# Reshaping a nanobody against a DUF1330 protein

A glutamate on one strand of our target stood out because the nanobody held it by the backbone, with no salt bridge to its charge. The target was a DUF1330 domain-containing protein from Bacteroidota. Every structure and outcome we will discuss was computed, with predicted complexes judged at their interface, and nothing was measured.

Target sequence: MLYYTQIVFVKEGQEAVFHAFEDQVLPLLERHKGTLLYRVRPDTASVLTTTLGHPYEIHLVSFPDRTDFESYRDDPERRQHITLKDTSVERILLVEGRRL

Starting nanobody: EVQLVESGGGLVQPGGSLRLSCAASGRTLSNFWMAWYRQAPGKGRELVAGIFSSGRTSYADSVKGRFTISRDNAKNTLYLQMNSLRPEDTAVYYCVAEELPRLGVGTIINDGPIYWGQGTLVTVSS

Here is the predicted structure of the unmutated complex.
């Protein structure tokens, strides 16, 4: 089981476009054996310390293995929405982890 | 930086063929996912075809059997062969490239930028 932490930074004023992107792509996780374990949208006051900037959302997602994650990333239906991501996302930090 | 320049668009009759090219410069794109998107007037951009560094391809249902995506890594060039063209294929066609990050346990990765070409117009009309 692999765990993926995504720290998402959204362009100012593009939050609704990012939500539209999520509405299209998060349901696809199950097709690839992915599970959305945690999704948080912290307000500014909740970010007590950062050197990376204020995140818009933080996700924790699990997949059985890396090939399942890659099949989700590479899904043509997900790729159909690339303009929503490109318009709205400033950057995403991705960390791959495993349970020890 | 990466620049993408499309060519090969034009006016063609229904049932005709065109070959689009996308020349990339600035970096070698052999490790990139590359694709063609199109945008018809008043519509959003849609994925037409994609190709991975492995050579694996994918196609929109509306173009399967008619369009073929390919790449020439030695020339740093992406192609779209379009056969049996229809009026509904009329659009501006965009070349796209994205570097896919190498994954590993404990790595911290930024998503890479998405590069777009300027577009080339394809008009299919009788």
């Amino acid at each position: 089981m692999l765990y993926y932490t995504q720290i998402v930074f959204v362009k100012e004023g593009q939050e609704a476009v990012f939500h539209a992107f999520e509405d299209q792509v998060l349901p696809l996780l199950e097709r690839h054996k992915g599970t959305l374990l945690y999704r948080v949208r912290p307000d500014t006051a909740s970010v007590l310390t950062t050197t990376l900037g204020h995140p818009y959302e933080i996700h924790l997602v699990s997949f059985p293995d890396r090939t399942d994650f890659e099949s989700y990333r590479d899904d043509p239906e997900r790729r159909q929405h690339i303009t929503l991501k490109d318009t709205s996302v400033e950057r995403i930090l991705l960390v791959e982890g495993r349970r020890l | 930086e990466v620049q993408l320049v499309e060519s090969g668009g034009g006016l063609v009759q229904p049932g005709g063929s065109l070959r689009l090219s996308c020349a990339a410069s600035g970096r070698t794109l052999s490790n990139f996912w590359m694709a063609w998107y199109r945008q018809a007037p008043g519509k959003g951009r849609e994925l037409v075809a994609g190709i991975f560094s492995s050579g694996r391809t994918s196609y929109a249902d509306s173009v399967k059997g008619r369009f073929t995506i390919s790449r020439d890594n030695a020339k740093n060039t992406l192609y779209l062969q379009m056969n049996s063209l229809r009026p509904e294929d009329t659009a501006v066609y965009y070349c796209v490239a994205e570097e896919l990050p190498r994954l590993g346990v404990g790595t911290i990765i930024n998503d890479g930028p998405i590069y777009w070409g300027q577009g080339t117009l394809v008009t299919v009309s009788s």

With each chain numbered sequentially, that glutamate was E96. The nanobody's CDR3 ran alongside it, making backbone hydrogen bonds with target I92, L94 and E96, while CDR1, CDR2 and the framework met a neighbouring helical surface. Each variant was compared with the best design up to that point, the parent sequence.

## I109→V/D111→I

We begin in CDR3, where I109→V/D111→I was predicted to bind better and became the parent sequence. Both positions kept their backbone bonds to the strand. Position 111 gave up a salt bridge with target K85, but both new side chains rested against target L94, and binder T107 gained a backbone bond to target E96. Valine and isoleucine favor extended strands and plausibly suited this greasy patch, though neither can take the credit alone.

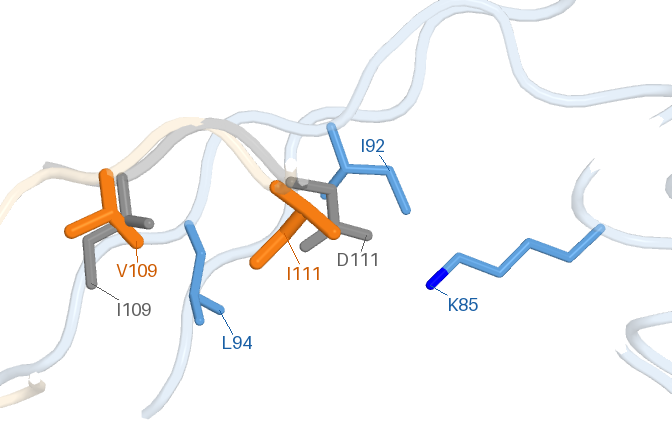
D111→I and I109→V, with old side chains in gray, new ones in orange, and target K85, I92 and L94 in blue. Throughout, dashed lines are the polar contacts of just the one model drawn; the text counts only contacts that most of the models share.

## W33→M/V105→Y

Pairing W33→M in CDR1 with V105→Y in CDR3 was predicted to destabilize the complex severely. Methionine kept tryptophan's contact with target R79 but missed I82. Tyrosine lay against target L2, E96 and R98, yet lost valine's G97 contact and backbone bond to E96. Either the missing indole ring or the disturbed strand pairing could have been responsible.

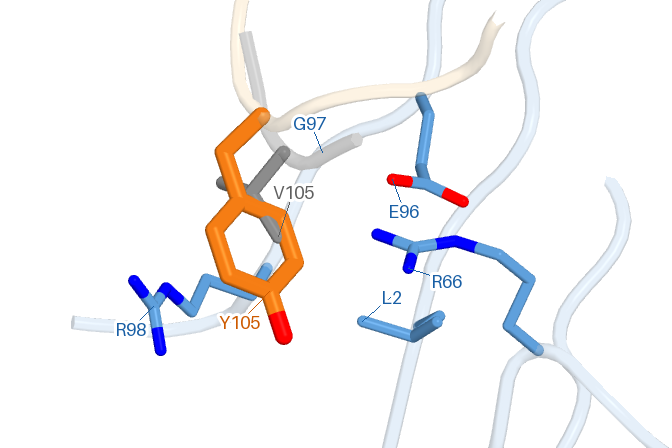
V105→Y beside target L2, R66, E96, G97 and R98.

## I108→L

The CDR3 mutation I108→L left predicted binding about the same and was not kept. Isoleucine had touched target L93 and V95, whereas leucine reached only V95. Binder T107 also lost its bond to target E96, so that bond appeared dispensable by itself.

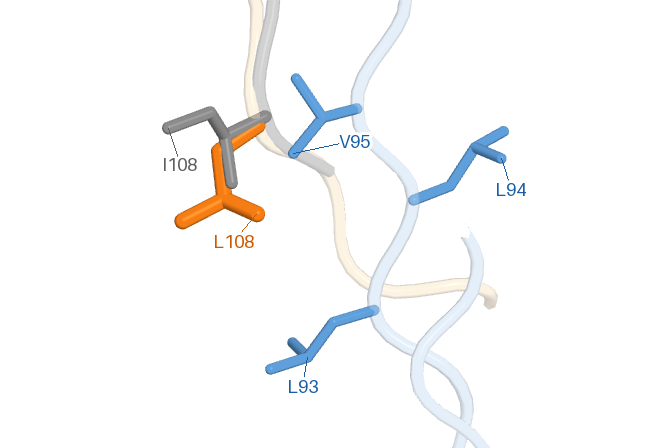
I108→L with target L93, L94 and V95.

## W33→Q/G104→Q

With W33→Q/G104→Q, the nanobody was predicted to bind far worse. Glutamine 33 still met target R79, but no longer I82, and offered no broad aromatic face. In CDR3, glycine's backbone bond to target E96 gave way to a glancing approach to R66 and E96. Glycine permits unusual backbone angles, which this loop may have needed.

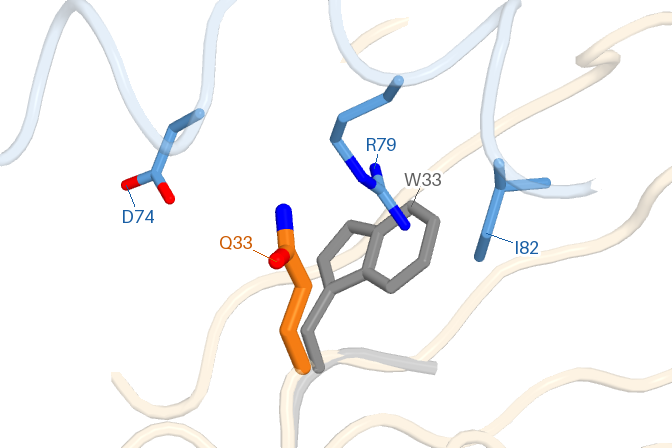
W33→Q near target D74, R79 and I82.

## L100→I

Next came L100→I in CDR3, which made no appreciable difference to predicted binding, so the parent sequence stayed. Both isomers leaned on target R73, presumably offering it a similar nonpolar surface.

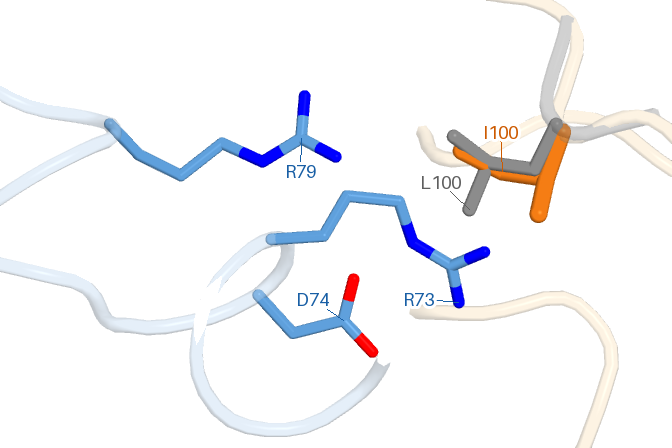
L100→I alongside target R73, D74 and R79.

## F52→L/L103→H

The variant combining F52→L in CDR2 with L103→H in CDR3 was predicted to bind worse. Leucine 52 stayed against target D74. Histidine 103 kept target F69, added R66 and hydrogen-bonded to E70 and R73, but both it and binder V109 lost their packing against target L94. The new polar bonds may not have repaid the loss of hydrophobic cover.

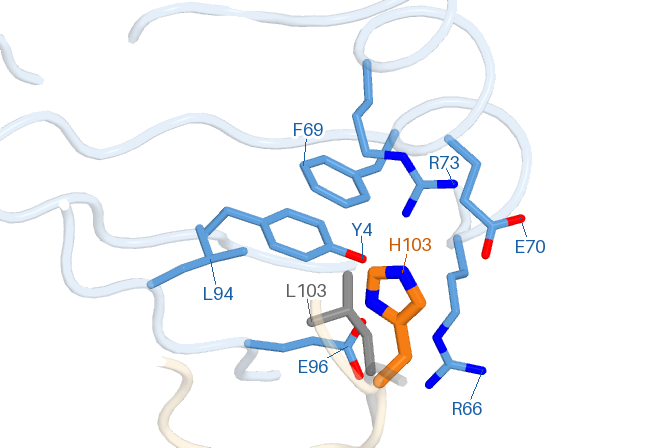
L103→H among target Y4, R66, F69, E70, R73, L94 and E96.

## R56→I/G104→L

Together, R56→I and G104→L were predicted to destabilize the complex. In CDR2, arginine's salt bridge with target D74 vanished, and isoleucine found no lasting partner. Leucine 104, like glutamine before it, lost the backbone bond to target E96. Either loss could account for the result.

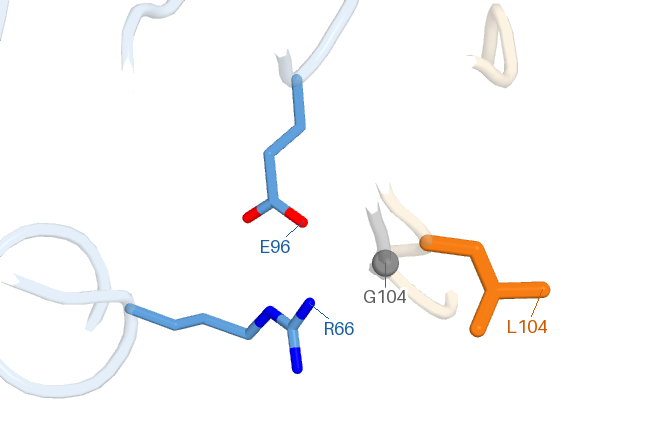
G104→L with target R66 and E96.

## W33→Y/G106→A

What about W33→Y/G106→A? It was predicted to bind much worse. Tyrosine retained target R79 without reaching I82. Alanine preserved the CDR3 backbone bond to target E96, although neighbouring binder V105 slipped off target G97. These contact changes were modest for so large a setback, and either a smaller ring or a less flexible loop might have contributed.

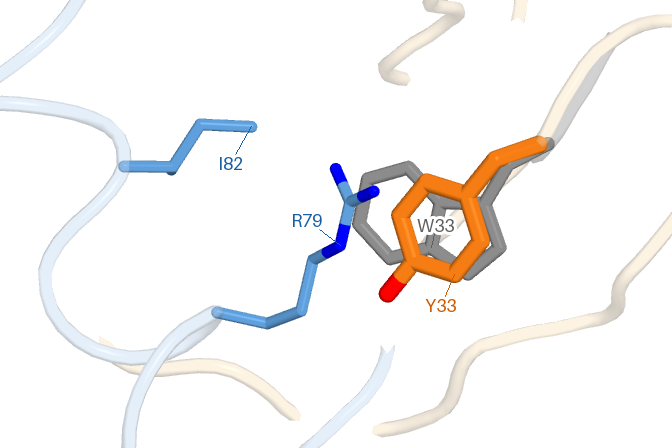
W33→Y beside target R79 and I82.

## L100→Y/L103→G

Predicted binding was essentially unchanged by L100→Y/L103→G, which was not carried forward. Tyrosine stayed on target R73, while glycine abandoned target F69 and L94, and binder G104 lost its bond to E96. New contacts from binder F52 to target R73 and R79 may have compensated.

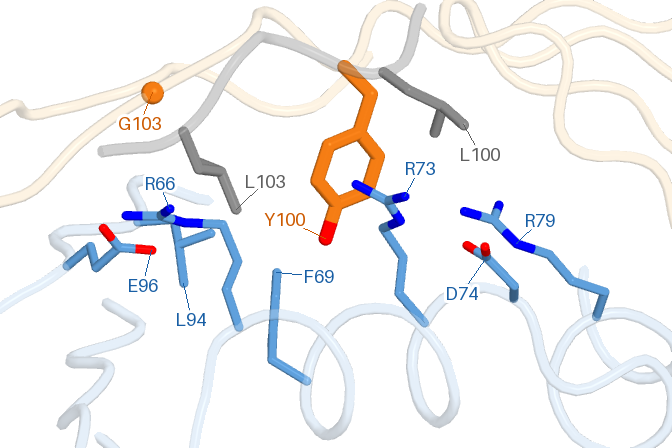
L100→Y and L103→G amid target R66, F69, R73, D74, R79, L94 and E96.

## F52→N

On its own, F52→N was predicted to stabilize the complex, and it joined the parent sequence. Phenylalanine had pressed against target D74, which asparagine only grazed, and binder S58 gained contact with target P76. A small polar group was probably a better neighbour for a carboxylate than a greasy ring. Notice that binder W33 lost target I82 here, so losing that contact alone is unlikely to explain the earlier results at position 33.

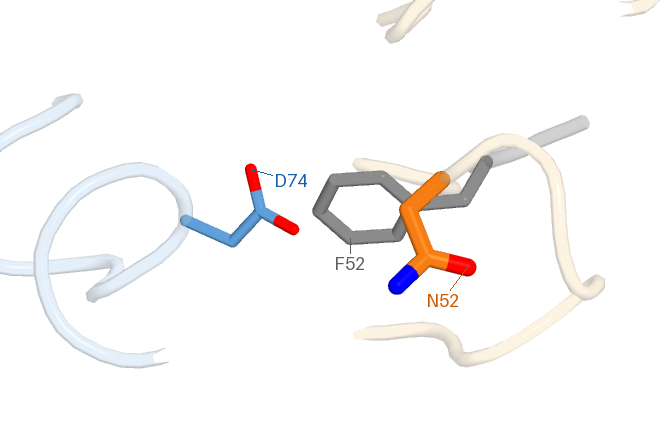
F52→N next to target D74.

## V96→Y/I111→F

The CDR3 pair V96→Y/I111→F was predicted to bind worse than this new parent sequence. Tyrosine settled against target I82, which valine had scarcely reached, and phenylalanine added target F69 to the existing strand contacts. However, binder E98 lost its salt bridge with target K85, and binder I114 lost target I82. The rings may have crowded out useful neighbours.

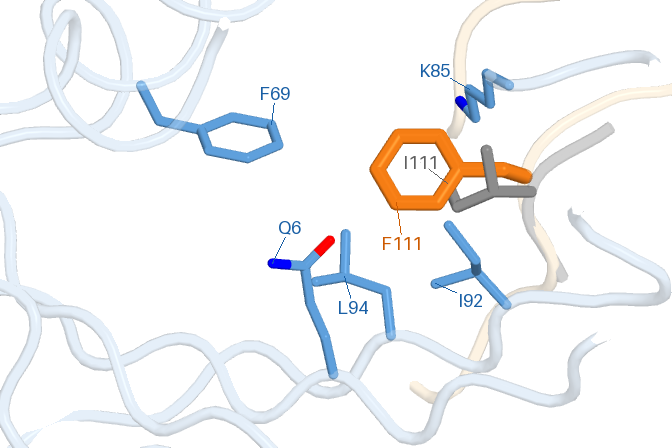
I111→F with target Q6, F69, K85, I92 and L94.

## E99→H/L100→I

Also in CDR3, E99→H/L100→I was predicted to bind better, and both mutations entered the parent sequence. Position 99 had no persistent target partner before or after, and position 100 remained on target R73. In the framework, R45 gained a backbone bond to target Q80, while some packing against Q80 and T83 disappeared. These contacts did not explain the gain. Since L100→I had been neutral earlier, H99 may have mattered more, but it was never tested alone.

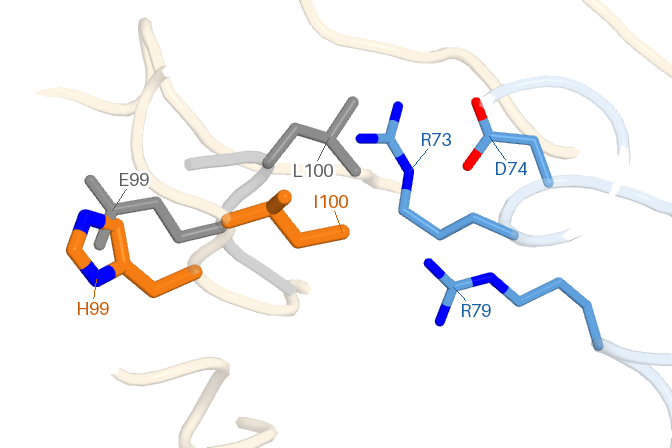
L100→I and E99→H with target R73, D74 and R79.

## I114→L

Near the end of CDR3, I114→L was predicted to destabilize the complex. Isoleucine had spanned target I82, K85 and D86, and leucine let go of K85. The framework regained some packing but lost the bond from R45 to target Q80. Because these side chains are equal in size, the position of the branch probably mattered.

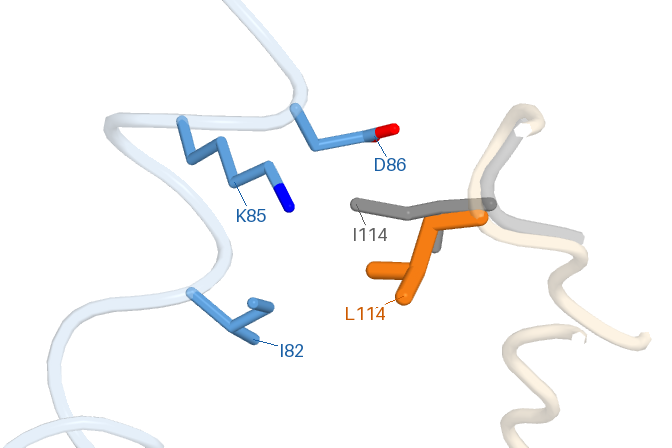
I114→L beside target I82, K85 and D86.

## V109→Y

The single mutation V109→Y gave a variant predicted to bind worse. Its backbone bond to target L94 survived, while that from binder T107 to target E96 did not. That loss had been tolerated before, so the contacts offered an incomplete explanation. Perhaps the bulky ring fitted the paired strands poorly.

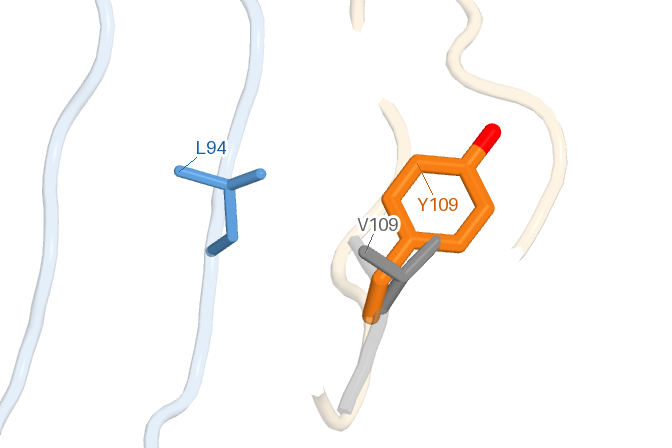
V109→Y next to target L94.

## V105→A/I111→Y

Introducing V105→A/I111→Y was predicted to destabilize the complex. Alanine lost valine's contacts with target G97 and R98, and binder positions 104, 105 and 107 all lost their backbone bonds to target E96. Tyrosine 111 kept its strand contacts and added target R73, which apparently could not offset the loosened loop, though the ring may have carried its own cost.

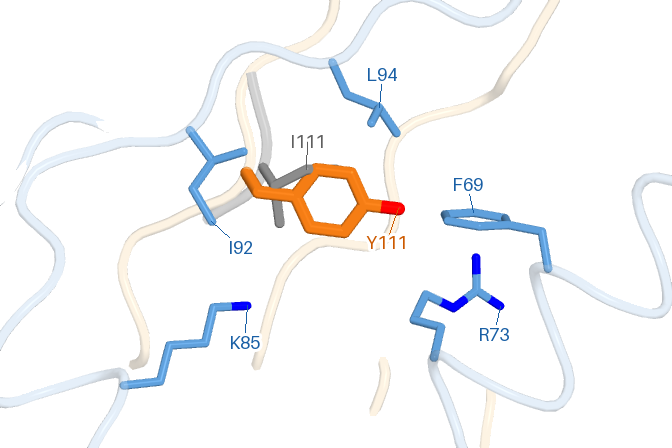
I111→Y among target F69, R73, K85, I92 and L94.

## N52→K/V109→Y

With N52→K/V109→Y, the nanobody was predicted to bind far worse. Asparagine, which hydrogen-bonded to target D74 in this parent sequence, gave way to a lysine that formed a salt bridge there. Tyrosine kept its backbone bond and leaned on target L94, but binder L103 lost L94 and binder S58 lost target P76. As V109→Y alone had cost less, lysine seemed to add harm despite its complementary charge.

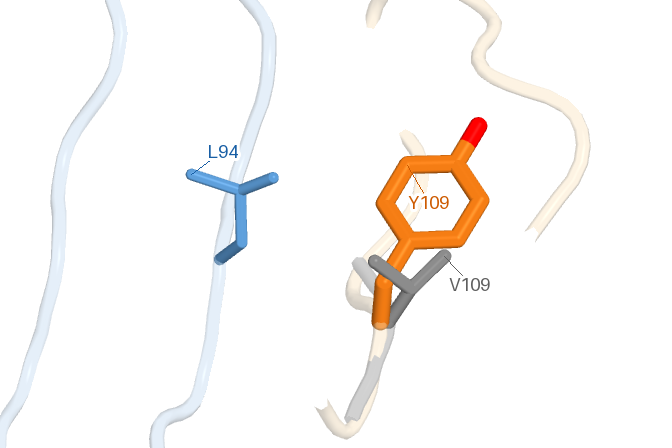
V109→Y with target L94 in the double variant.

## What the predictions favored

The best design carried F52→N/E99→H/L100→I/I109→V/D111→I. It was predicted to bind far better than the starting nanobody, with a confidently modelled interface.

Final sequence: EVQLVESGGGLVQPGGSLRLSCAASGRTLSNFWMAWYRQAPGKGRELVAGINSSGRTSYADSVKGRFTISRDNAKNTLYLQMNSLRPEDTAVYYCVAEHIPRLGVGTIVNIGPIYWGQGTLVTVSS

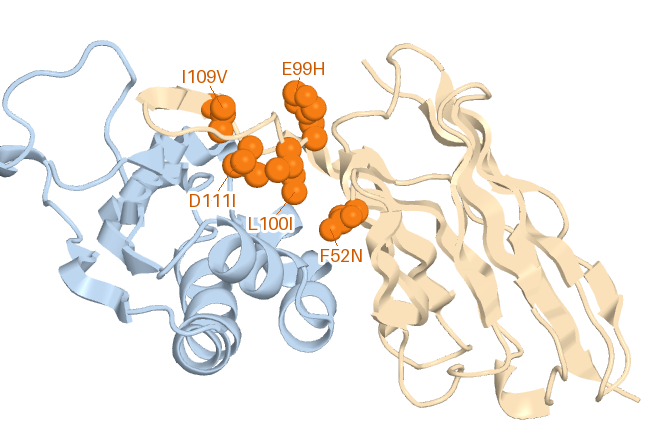
The whole final complex, with the target in pale blue, the binder in pale orange and the mutated side chains as orange spheres.

So what did this target want? The predictions favored a CDR3 whose backbone paired with target I92, L94 and E96. That meant keeping binder G104, V105 and G106, with compact branched hydrophobes at 109 and 111. On the helical side, they favored binder W33 against target R79, E98 bridging target R79 and K85, and Y37, I114 and W116 around target I82. Beside target D74, small polar asparagine did best at binder position 52.

Binder positions 100 and 108 tolerated the substitutions tried. The predictions argued against tyrosine at 109, leucine at 114 and probably lysine at 52. From paired mutations only, they also cautioned against rings at 111 and against replacing W33, R56 or residues 104 to 106. Overall, they favored side chains that fitted without disturbing their neighbours over larger ones that simply reached more of the target.